The target is the Borrelia virulent strain associated lipoprotein, from Borreliaceae.

Target sequence: MKNNIILCMCVFLLLNSCTANHDTKPEIKKHVDKTKNEYINEIKNLIATTKESIDKRKLLQAKPVDQNLVNDKNNKKVFEIDKRAFDFINSFLTDDEFNKFSTIFHKTKLKSPGKVLNSIAILELNIEQVINHLDLKKETLDKANTSDLENIKNSLEKLFSIRNFFSTIIKRILLDHQNNENSIKLDDSKSETYFNTIYNQFNEKNKKVRNLKKTILSMPIPAL

Starting minibinder sequence: SKKEREKMLKELLKLAKKVEKTLKKDPKEGEKLFQELKKKLDKHNKEIEKAVKNDPKAQEEFNKLMGELFKIYFVRHAIIKAKNAQ

Structure prediction before any mutation:
């Protein structure tokens, strides 16, 4: 049975941010004992859940969009890039939260919020490219070796952890604006600095996303 | 060619602001203008990419355009939700 990716991501973030047990005996649970079939099933589940989430967001927009998400010509279209940021933000906010978030952007004439939106679109494009690549190869995953499948699965988990970081920061923007933290509600200079700081964090994470995408796309999965 | 690209981005930004304003007053006419904006963005996609990559002033105008596109998506989302609630 598949899990709701958004719900799983929220639980995962809480575990990582609330209780930083460290360091002593951390991460080691059971990193090598999975069978090849378990990795294949986990990868296929992530593919299916992500595509289902993407499809549901597109239905909410009421108009069909170009289904060719892996086409490099489409990844640079201004309209499609900005729409990805909108779809992502809308996917984990309640209607009330989304209305409040939109109010923040309606009232600002600053350039740094646009940079933040662009960074979100870049994240989502890269994740979609990875998912579409793996979906095209899902029927031949059994022909890849177990070590490569493990690397793909671990890289996917890191990608979704970064995606969770983005959604957490977006929810933080709502709280900070509502509470006027750092005077972002009333002071354009401080608001520009606030959003530029977020842009720098997102840009750094997107460097990691591009590297994770490179890793996944480089794994030798035989063609069908 | 640099000045042409900057002028193009400013014209796109003006059209985007008009789309948002028109959608709020007359959703049918606003949607028509939105489709025109979408066609112009698609037509000029490579020139926008060039301008943004090589020109800090164009980068600034593009970031404003991204913000306006988000505002348009929000208004369209609200209209679509209002229709679906009927």
């Amino acid at each position: 049975m598949k899990n709701n990716i958004i719900l799983c991501m929220c639980v995962f973030l809480l575990l990582n941010s609330c209780t930083a047990n460290h360091d002593t005996k951390p991460e080691i649970k059971k990193h090598v004992d999975k069978t090849k079939n378990e990795y294949i099933n986990e990868i296929k589940n992530l593919i299916a859940t992500t595509k289902e989430s993407i499809d549901k967001r597109k239905l909410l927009q009421a108009k069909p969009v170009d289904q060719n998400l892996v086409n490099d010509k489409n990844n640079k279209k201004v309209f499609e890039i900005d729409k990805r940021a909108f779809d992502f933000i809308n996917s984990f906010l309640t209607d009330d939260e989304f209305n409040k978030f939109s109010t923040i952007f309606h009232k600002t004439k600053l350039k740094s919020p646009g940079k933040v939106l662009n960074s979100i679109a870049i994240l989502e494009l890269n994740i979609e490219q990875v998912i579409n690549h793996l979906d095209l190869k899902k029927e031949t995953l059994d022909k890849a070796n177990t070590s490569d499948l493990e690397n793909i699965k671990n890289s996917l988990e890191k990608l979704f952890s970064i995606r969770n970081f983005f959604s957490t920061i977006i929810k933080r923007i709502l709280l900070d604006h509502q509470n006027n933290e750092n005077s972002i509600k009333l002071d354009d200079s401080k608001s520009e600095t606030y959003f530029n700081t977020i842009y720098n964090q997102f840009n750094e994470k997107n460097k990691k996303v591009r590297n994770l995408k490179k890793t996944i796309l480089s794994m030798p999965i035989p063609a069908l | 060619s640099k000045k042409e690209r900057e002028k193009m981005l400013k014209e796109l930004l003006k059209l985007a602001k008009k789309v948002e304003k028109t959608l709020k007053k007359d959703p049918k006419e606003g949607e028509k203008l939105f489709q025109e904006l979408k066609k112009k963005l698609d037509k000029h996609n490579k020139e926008i990419e060039k301008a943004v990559k090589n020109d800090p002033k164009a980068q600034e105008e593009f970031n404003k355009l991204m913000g306006e596109l988000f505002k348009i998506y929000f208004v369209r989302h609200a209209i679509i939700k209002a229709k679906n609630a009927q």

Every structure and binding outcome described here is a computed prediction, and none has been measured.

Q: The binder's Tyr73, in helix 3, lies against the target's Phe79, Asp82, Lys83 and Phe86. What happens on changing tyrosine 73 to asparagine?

A: The mutant is a poorer predicted binder, so the starting design remains the parent sequence. No reliable bound arrangement emerges. A small polar amide probably cannot replace a ring that spans both target phenylalanines.

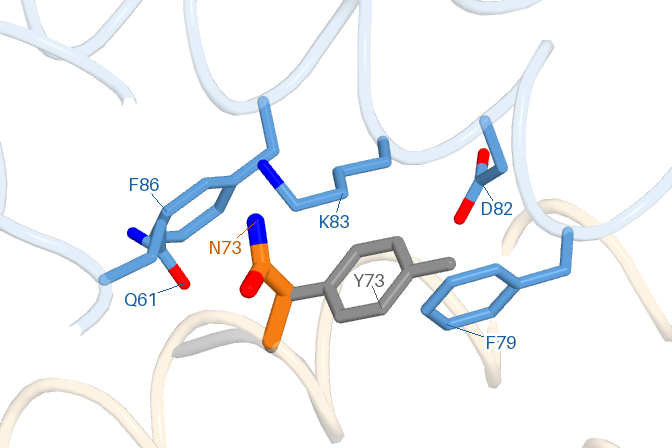
Tyrosine 73 to asparagine, overlaid on the parent's pose, with the old side chain gray, the new one orange and target residues, including Phe79, Asp82, Lys83 and Phe86, blue. These views use one predicted model apiece and draw its polar contacts as dashes; the text counts only contacts that most of the models share.

Q: In binder helix 3, Glu60 has no consistent target partner, and Phe74 touches the target's Phe98. What comes of changing glutamate 60 to aspartate and phenylalanine 74 to tryptophan?

A: This mutant is a better predicted binder and becomes the parent sequence. Asp60 forms a salt bridge with the target's Lys111. Trp74 keeps the Phe98 contact and also packs against and hydrogen bonds to the target's Asn99 and Ser102. Both the charge pairing and the larger ring with its NH donor could help, but their effects cannot be separated.

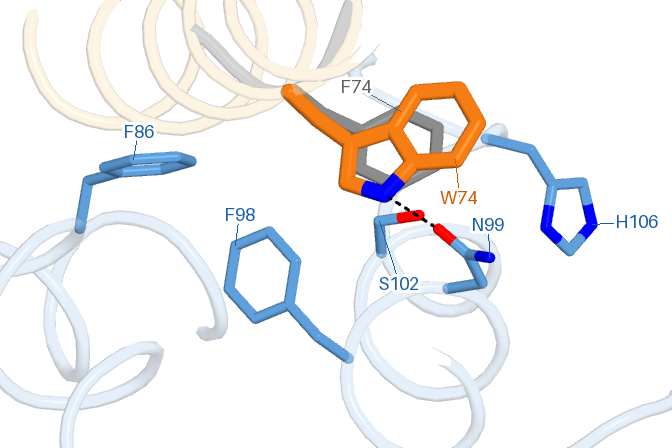
Phenylalanine 74 to tryptophan, with the target's Phe98, Asn99 and Ser102.

Q: Asn63, in binder helix 3, meets the target's Lys111, Gly114 and Lys115. How does the design fare on changing asparagine 63 to tyrosine?

A: The result is a better predicted binder, and the change is carried forward. Tyr63 retains those neighbors and reaches the target's Asn118. Glycine leaves a shallow opening on a helix, and the flat ring plausibly covers it while resting on the lysines' hydrocarbon stems.

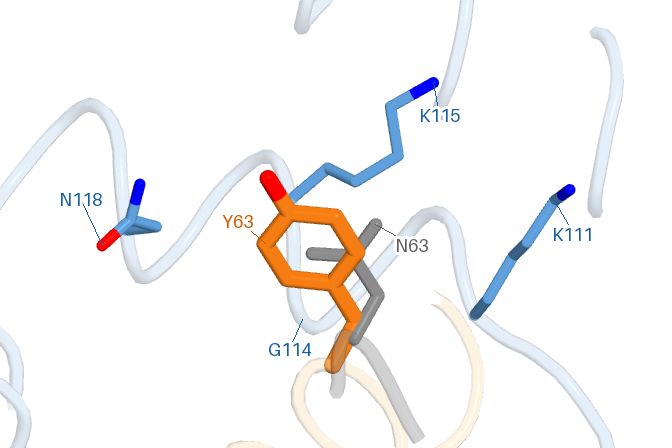
Asparagine 63 to tyrosine, with the target's Lys111, Gly114, Lys115 and Asn118.

Q: On binder helix 3, Phe62 touches the target's Val78, while Phe70 sits among the target's Phe86, Ile89, Phe101, Phe105 and Leu117 and hydrogen bonds through its backbone to Asp82. What follows from changing phenylalanine 62 to lysine and phenylalanine 70 to tyrosine?

A: Together they give a poorer predicted binder, and neither is kept. Lys62 finds no lasting partner. Tyr70 keeps the hydrophobic neighbors but loses the hydrogen bond. The cost may come from uncovering Val78, from placing a hydroxyl in an oily pocket, or from both.

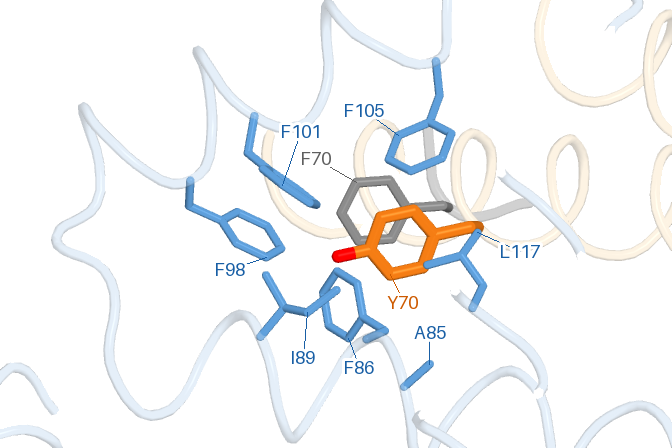
Phenylalanine 70 to tyrosine, among the target's Phe86, Ile89, Phe101, Phe105 and Leu117.

Q: The binder's Asp42, in helix 2, only grazes the target's Lys77, whereas its Tyr63 covers the target's Lys111, Gly114, Lys115 and Asn118. What about changing aspartate 42 to alanine and tyrosine 63 to aspartate?

A: This is a far poorer predicted binder, and the parent sequence stands. The binder shifts on the target, Ala42 meets the target's Asn75, and Asp63 no longer reaches Asn118. A negative charge near lysines may be no substitute for ring packing, although the change at 42 could share the blame.

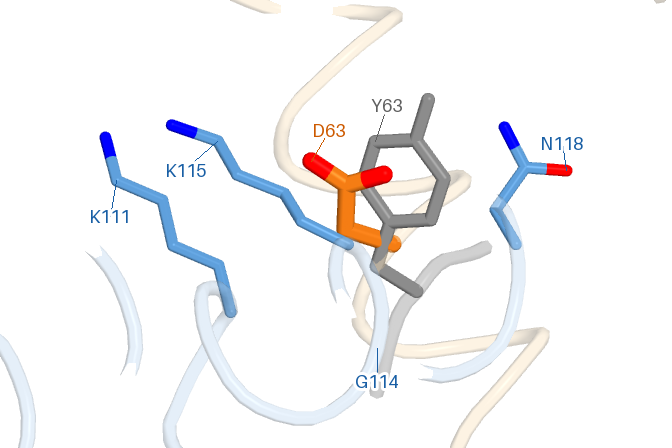
Tyrosine 63 to aspartate, with the target's Lys111, Gly114, Lys115 and Asn118.

Q: Leu41, in binder helix 2, rests on the target's Val78. What is the effect of changing leucine 41 to phenylalanine?

A: Predicted binding is about the same, and the leucine stays. Phe41 touches the target's Phe79 as well as Val78, and the binder's Gln35 meets the target's Leu69. The added contacts bring no evident benefit.

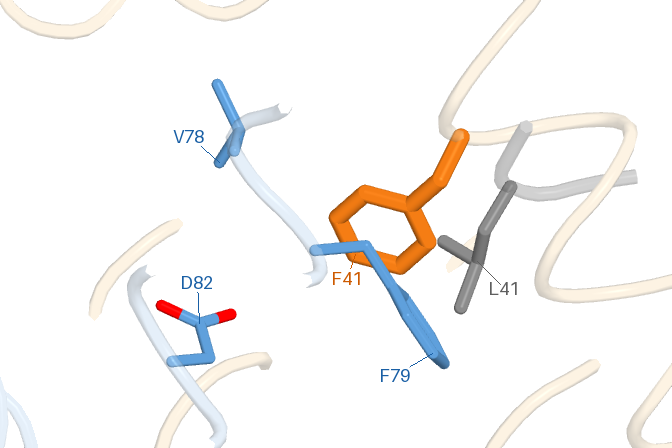
Leucine 41 to phenylalanine, with the target's Val78, Phe79 and Asp82.

Q: In the parent sequence, His77 of helix 3 leans on the target's Phe86. How does changing histidine 77 to tyrosine turn out?

A: The mutant is a comparable predicted binder and is not adopted. Tyr77 leans on the same phenylalanine, suggesting that either ring can supply this contact.

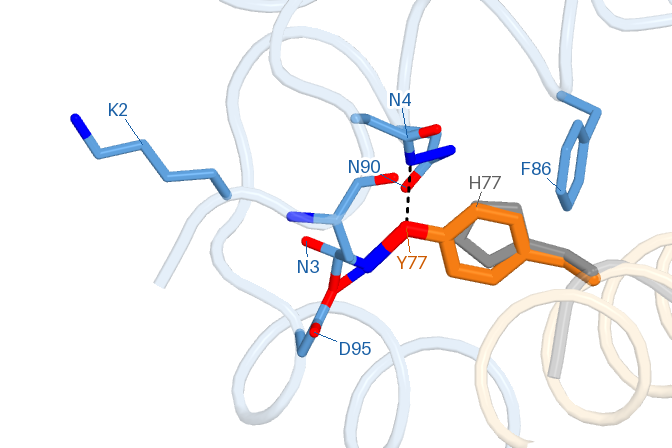
Histidine 77 to tyrosine, with the target's Phe86, Asn90 and Asp95.

Q: The binder's Tyr63 lies across the target's Lys111, Gly114, Lys115 and Asn118. What results from changing tyrosine 63 to lysine?

A: A far poorer predicted binder results, so tyrosine is retained. The mutant cannot be placed on the target with confidence. Removing the ring and bringing a positive charge beside the target's lysines probably both hurt.

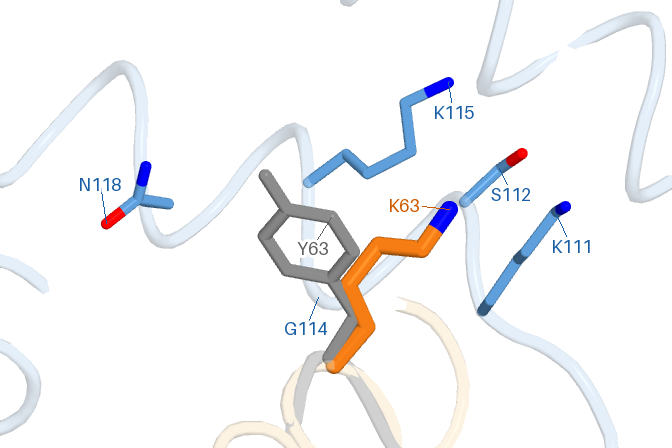
Tyrosine 63 to lysine, overlaid on the parent's pose, with the target's Lys111, Gly114, Lys115 and Asn118.

Q: Lys71, in binder helix 3, touches the target's Phe105, His106 and Thr108 and hydrogen bonds to the His106 backbone. What does changing lysine 71 to leucine do?

A: It makes a far better predicted binder, which becomes the parent sequence. Leu71 stays against Phe105 and His106, giving up Thr108 and the hydrogen bond. The contacts alone do not explain the gain. Leucine may cover these rings without the cost of partly burying a charge, and it also suits a helix well.

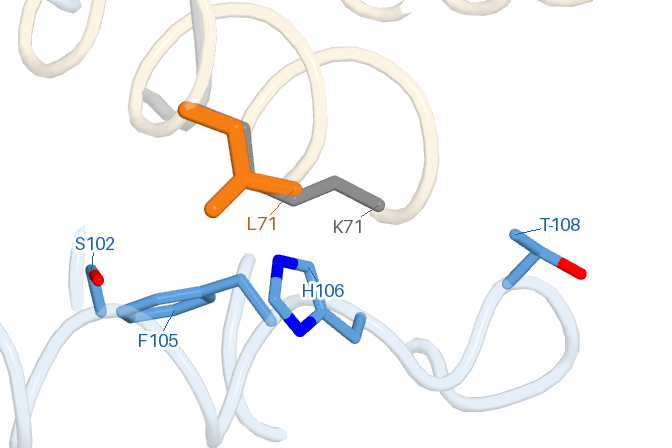
Lysine 71 to leucine, with the target's Phe105, His106 and Thr108.

Q: Lys38, in binder helix 2, runs alongside the target's Phe79. How does the design respond to changing lysine 38 to tyrosine?

A: The mutant is a poorer predicted binder and is set aside. Tyr38 leaves Phe79 and merely brushes the target's Val65. Lysine's flexible stem seems to settle against that phenylalanine in a way the rigid ring cannot.

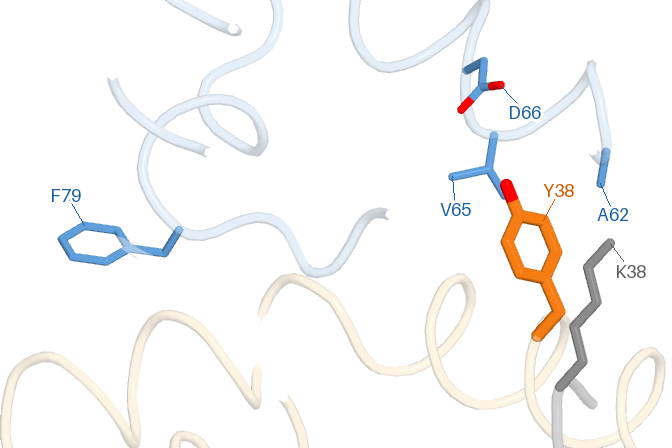
Lysine 38 to tyrosine, with the target's Val65 and Phe79.

Q: In binder helix 2, Asp42 skims the target's Lys77, while Asn45 packs against that lysine and hydrogen bonds to the backbone of the target's Val78. What happens on changing aspartate 42 to histidine and asparagine 45 to aspartate?

A: The pair yields a poorer predicted binder and is dropped. Neither new residue holds a target contact, and the binder moves. Its Ile48 leaves Val78, and its Phe70 and Tyr73 lose hydrogen bonds to the target's Asp82 and Phe79, respectively. Aspartate lacks asparagine's amide donor, which could release an anchor, though neither change is tested alone.

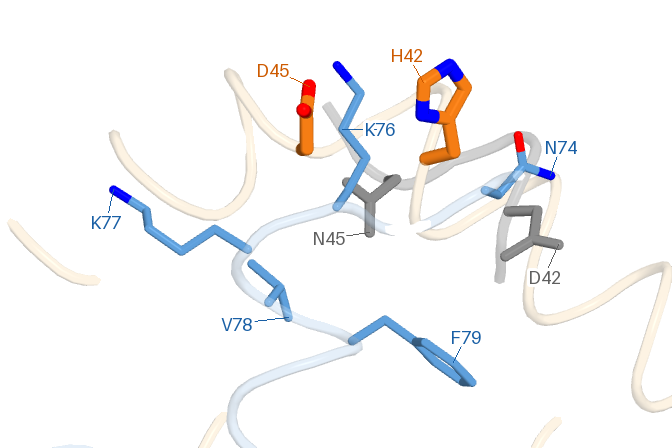
Asparagine 45 to aspartate and aspartate 42 to histidine, with the target's Lys76, Lys77, Val78 and Phe79.

Q: The binder's Asp42 lightly touches the target's Lys77, and Met66, in binder helix 3, nestles among the target's Ile81, Asp82, Leu117 and Asn118. What comes of changing aspartate 42 to serine and methionine 66 to alanine?

A: This mutant is a far poorer predicted binder, leaving the parent sequence in place. Ser42 hydrogen bonds to the backbone of the target's Asn74, but Ala66 hardly reaches the target's Asp82, Gly114 and Leu117. The binder's Phe70 also loses its backbone bond to Asp82. A gap left by methionine is a likely cause, although an effect of the serine cannot be excluded.

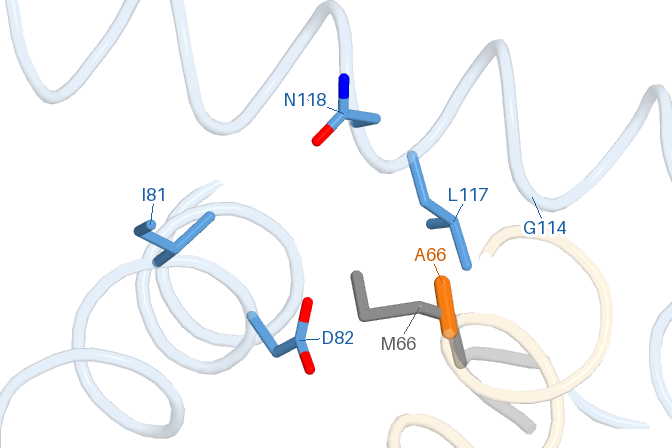
Methionine 66 to alanine, with the target's Ile81, Asp82, Gly114, Leu117 and Asn118.

Q: Glu49, in binder helix 2, forms a salt bridge with the target's Lys76. The binder's Phe70 fills a target pocket lined by Phe86, Ile89, Phe98, Phe101, Ser102, Phe105 and Leu117. What about changing glutamate 49 to phenylalanine and phenylalanine 70 to leucine?

A: The mutant is about as good a predicted binder as the parent sequence, which is retained. Phe49 trades the salt bridge for packing against the target's Lys76, Val78 and Ile81. Leu70 remains in the pocket but no longer meets Ile89, Phe101 or Ser102. A gain at one site may offset a loss at the other, or both changes may be nearly neutral.

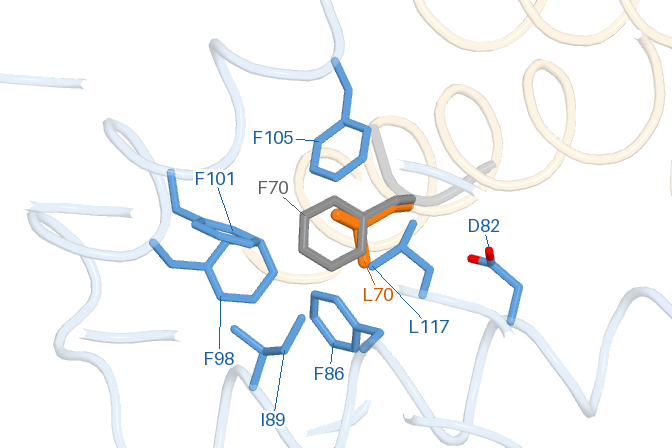
Phenylalanine 70 to leucine, with the target's Phe86, Ile89, Phe98, Phe101, Phe105 and Leu117.

Q: The binder's Glu49 pairs its charge with the target's Lys76. What is the effect of changing glutamate 49 to glutamine?

A: Predicted binding is essentially unchanged, and glutamate stays. Gln49 hydrogen bonds to the Lys76 backbone, while the binder's Asn45 loses touch with the target's Lys77. The salt bridge appears replaceable, perhaps because water competes for such surface charges.

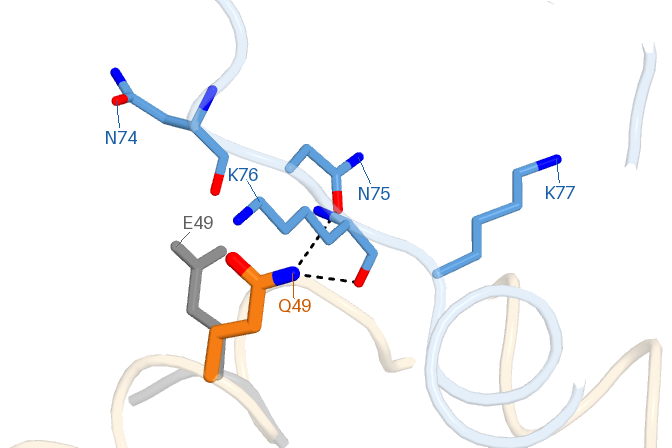
Glutamate 49 to glutamine, with the target's Asn74, Asn75, Lys76 and Lys77.

Q: The ring of the binder's Tyr63 contacts the target's Lys111, Gly114, Lys115 and Asn118. How does changing tyrosine 63 to tryptophan turn out?

A: Tryptophan gives a poorer predicted binder and is not carried forward. Trp63 keeps the lysines and Asn118 but loses Gly114, while the binder's Trp74 and Lys81 gain packing against the target's Asp95. The bulkier ring probably sits less snugly over the glycine.

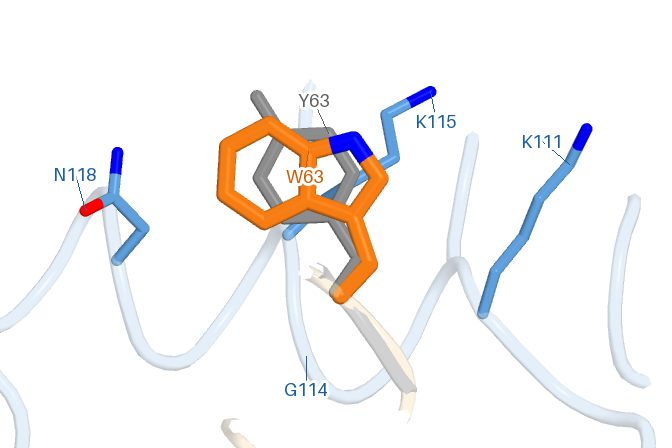
Tyrosine 63 to tryptophan, with the target's Lys111, Gly114, Lys115 and Asn118.

Q: The binder's Trp74 rests against the target's Phe98, Asn99 and Ser102, with a hydrogen bond to Asn99. What follows from changing tryptophan 74 to leucine?

A: The mutant is a poorer predicted binder, so tryptophan remains. Leu74 still touches Phe98 and Ser102 but loses Asn99 entirely. This suggests that the site rewards a broad ring that can donate a hydrogen bond more than a simple hydrophobic group.

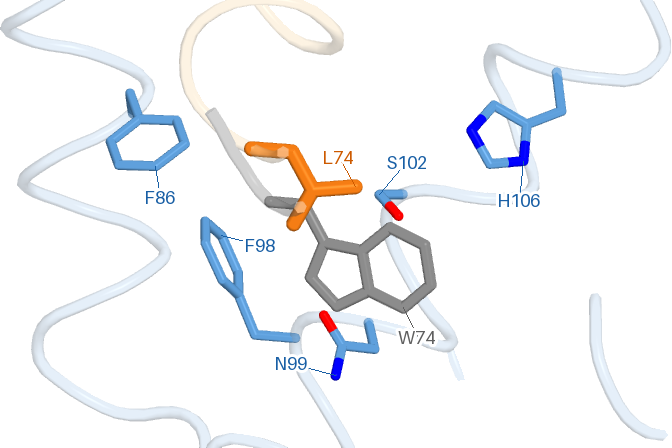
Tryptophan 74 to leucine, with the target's Phe98, Asn99 and Ser102.

The best design overall has this sequence: SKKEREKMLKELLKLAKKVEKTLKKDPKEGEKLFQELKKKLDKHNKEIEKAVKNDPKAQDEFYKLMGELFLIYWVRHAIIKAKNAQ

It carries the changes glutamate 60 to aspartate, asparagine 63 to tyrosine, lysine 71 to leucine and phenylalanine 74 to tryptophan, all in helix 3. It is a far better predicted binder than the starting design, and its interface is modelled with confidence.

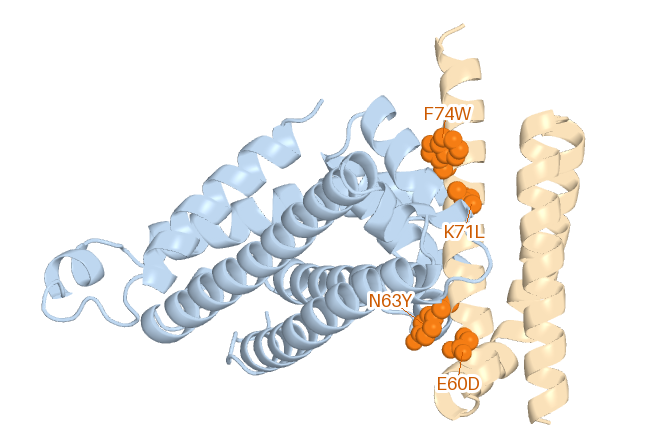
The whole final complex, with the target pale blue, the binder pale orange and the side chains that differ from the start as orange spheres.

The predictions favor a binder whose helix 3 lays well-fitted, largely nonpolar side chains against the target's helices. Single changes support tyrosine at 63 over the target's Gly114, leucine at 71 against its Phe105 and His106, tyrosine at 73 across its Phe79 and Phe86, and tryptophan at 74 beside its Phe98 and Asn99. Paired changes suggest, less firmly, aspartate at 60, a hydrophobic residue at 62, a long nonpolar side chain at 66, and phenylalanine or perhaps leucine at 70. In binder helix 2, the favored residues are Lys38 along the target's Phe79 and probably Asn45 at the backbone of its Val78. Binder positions 41, 49 and 77 tolerate the replacements tried.

The predictions argue against a charge or an oversized ring at binder position 63, a small polar residue at 73, leucine at 74 and tyrosine at 38. With less certainty, they also disfavor shrinking the binder's Met66, adding polarity at 62 or 70, and removing the hydrogen bond donor at 45.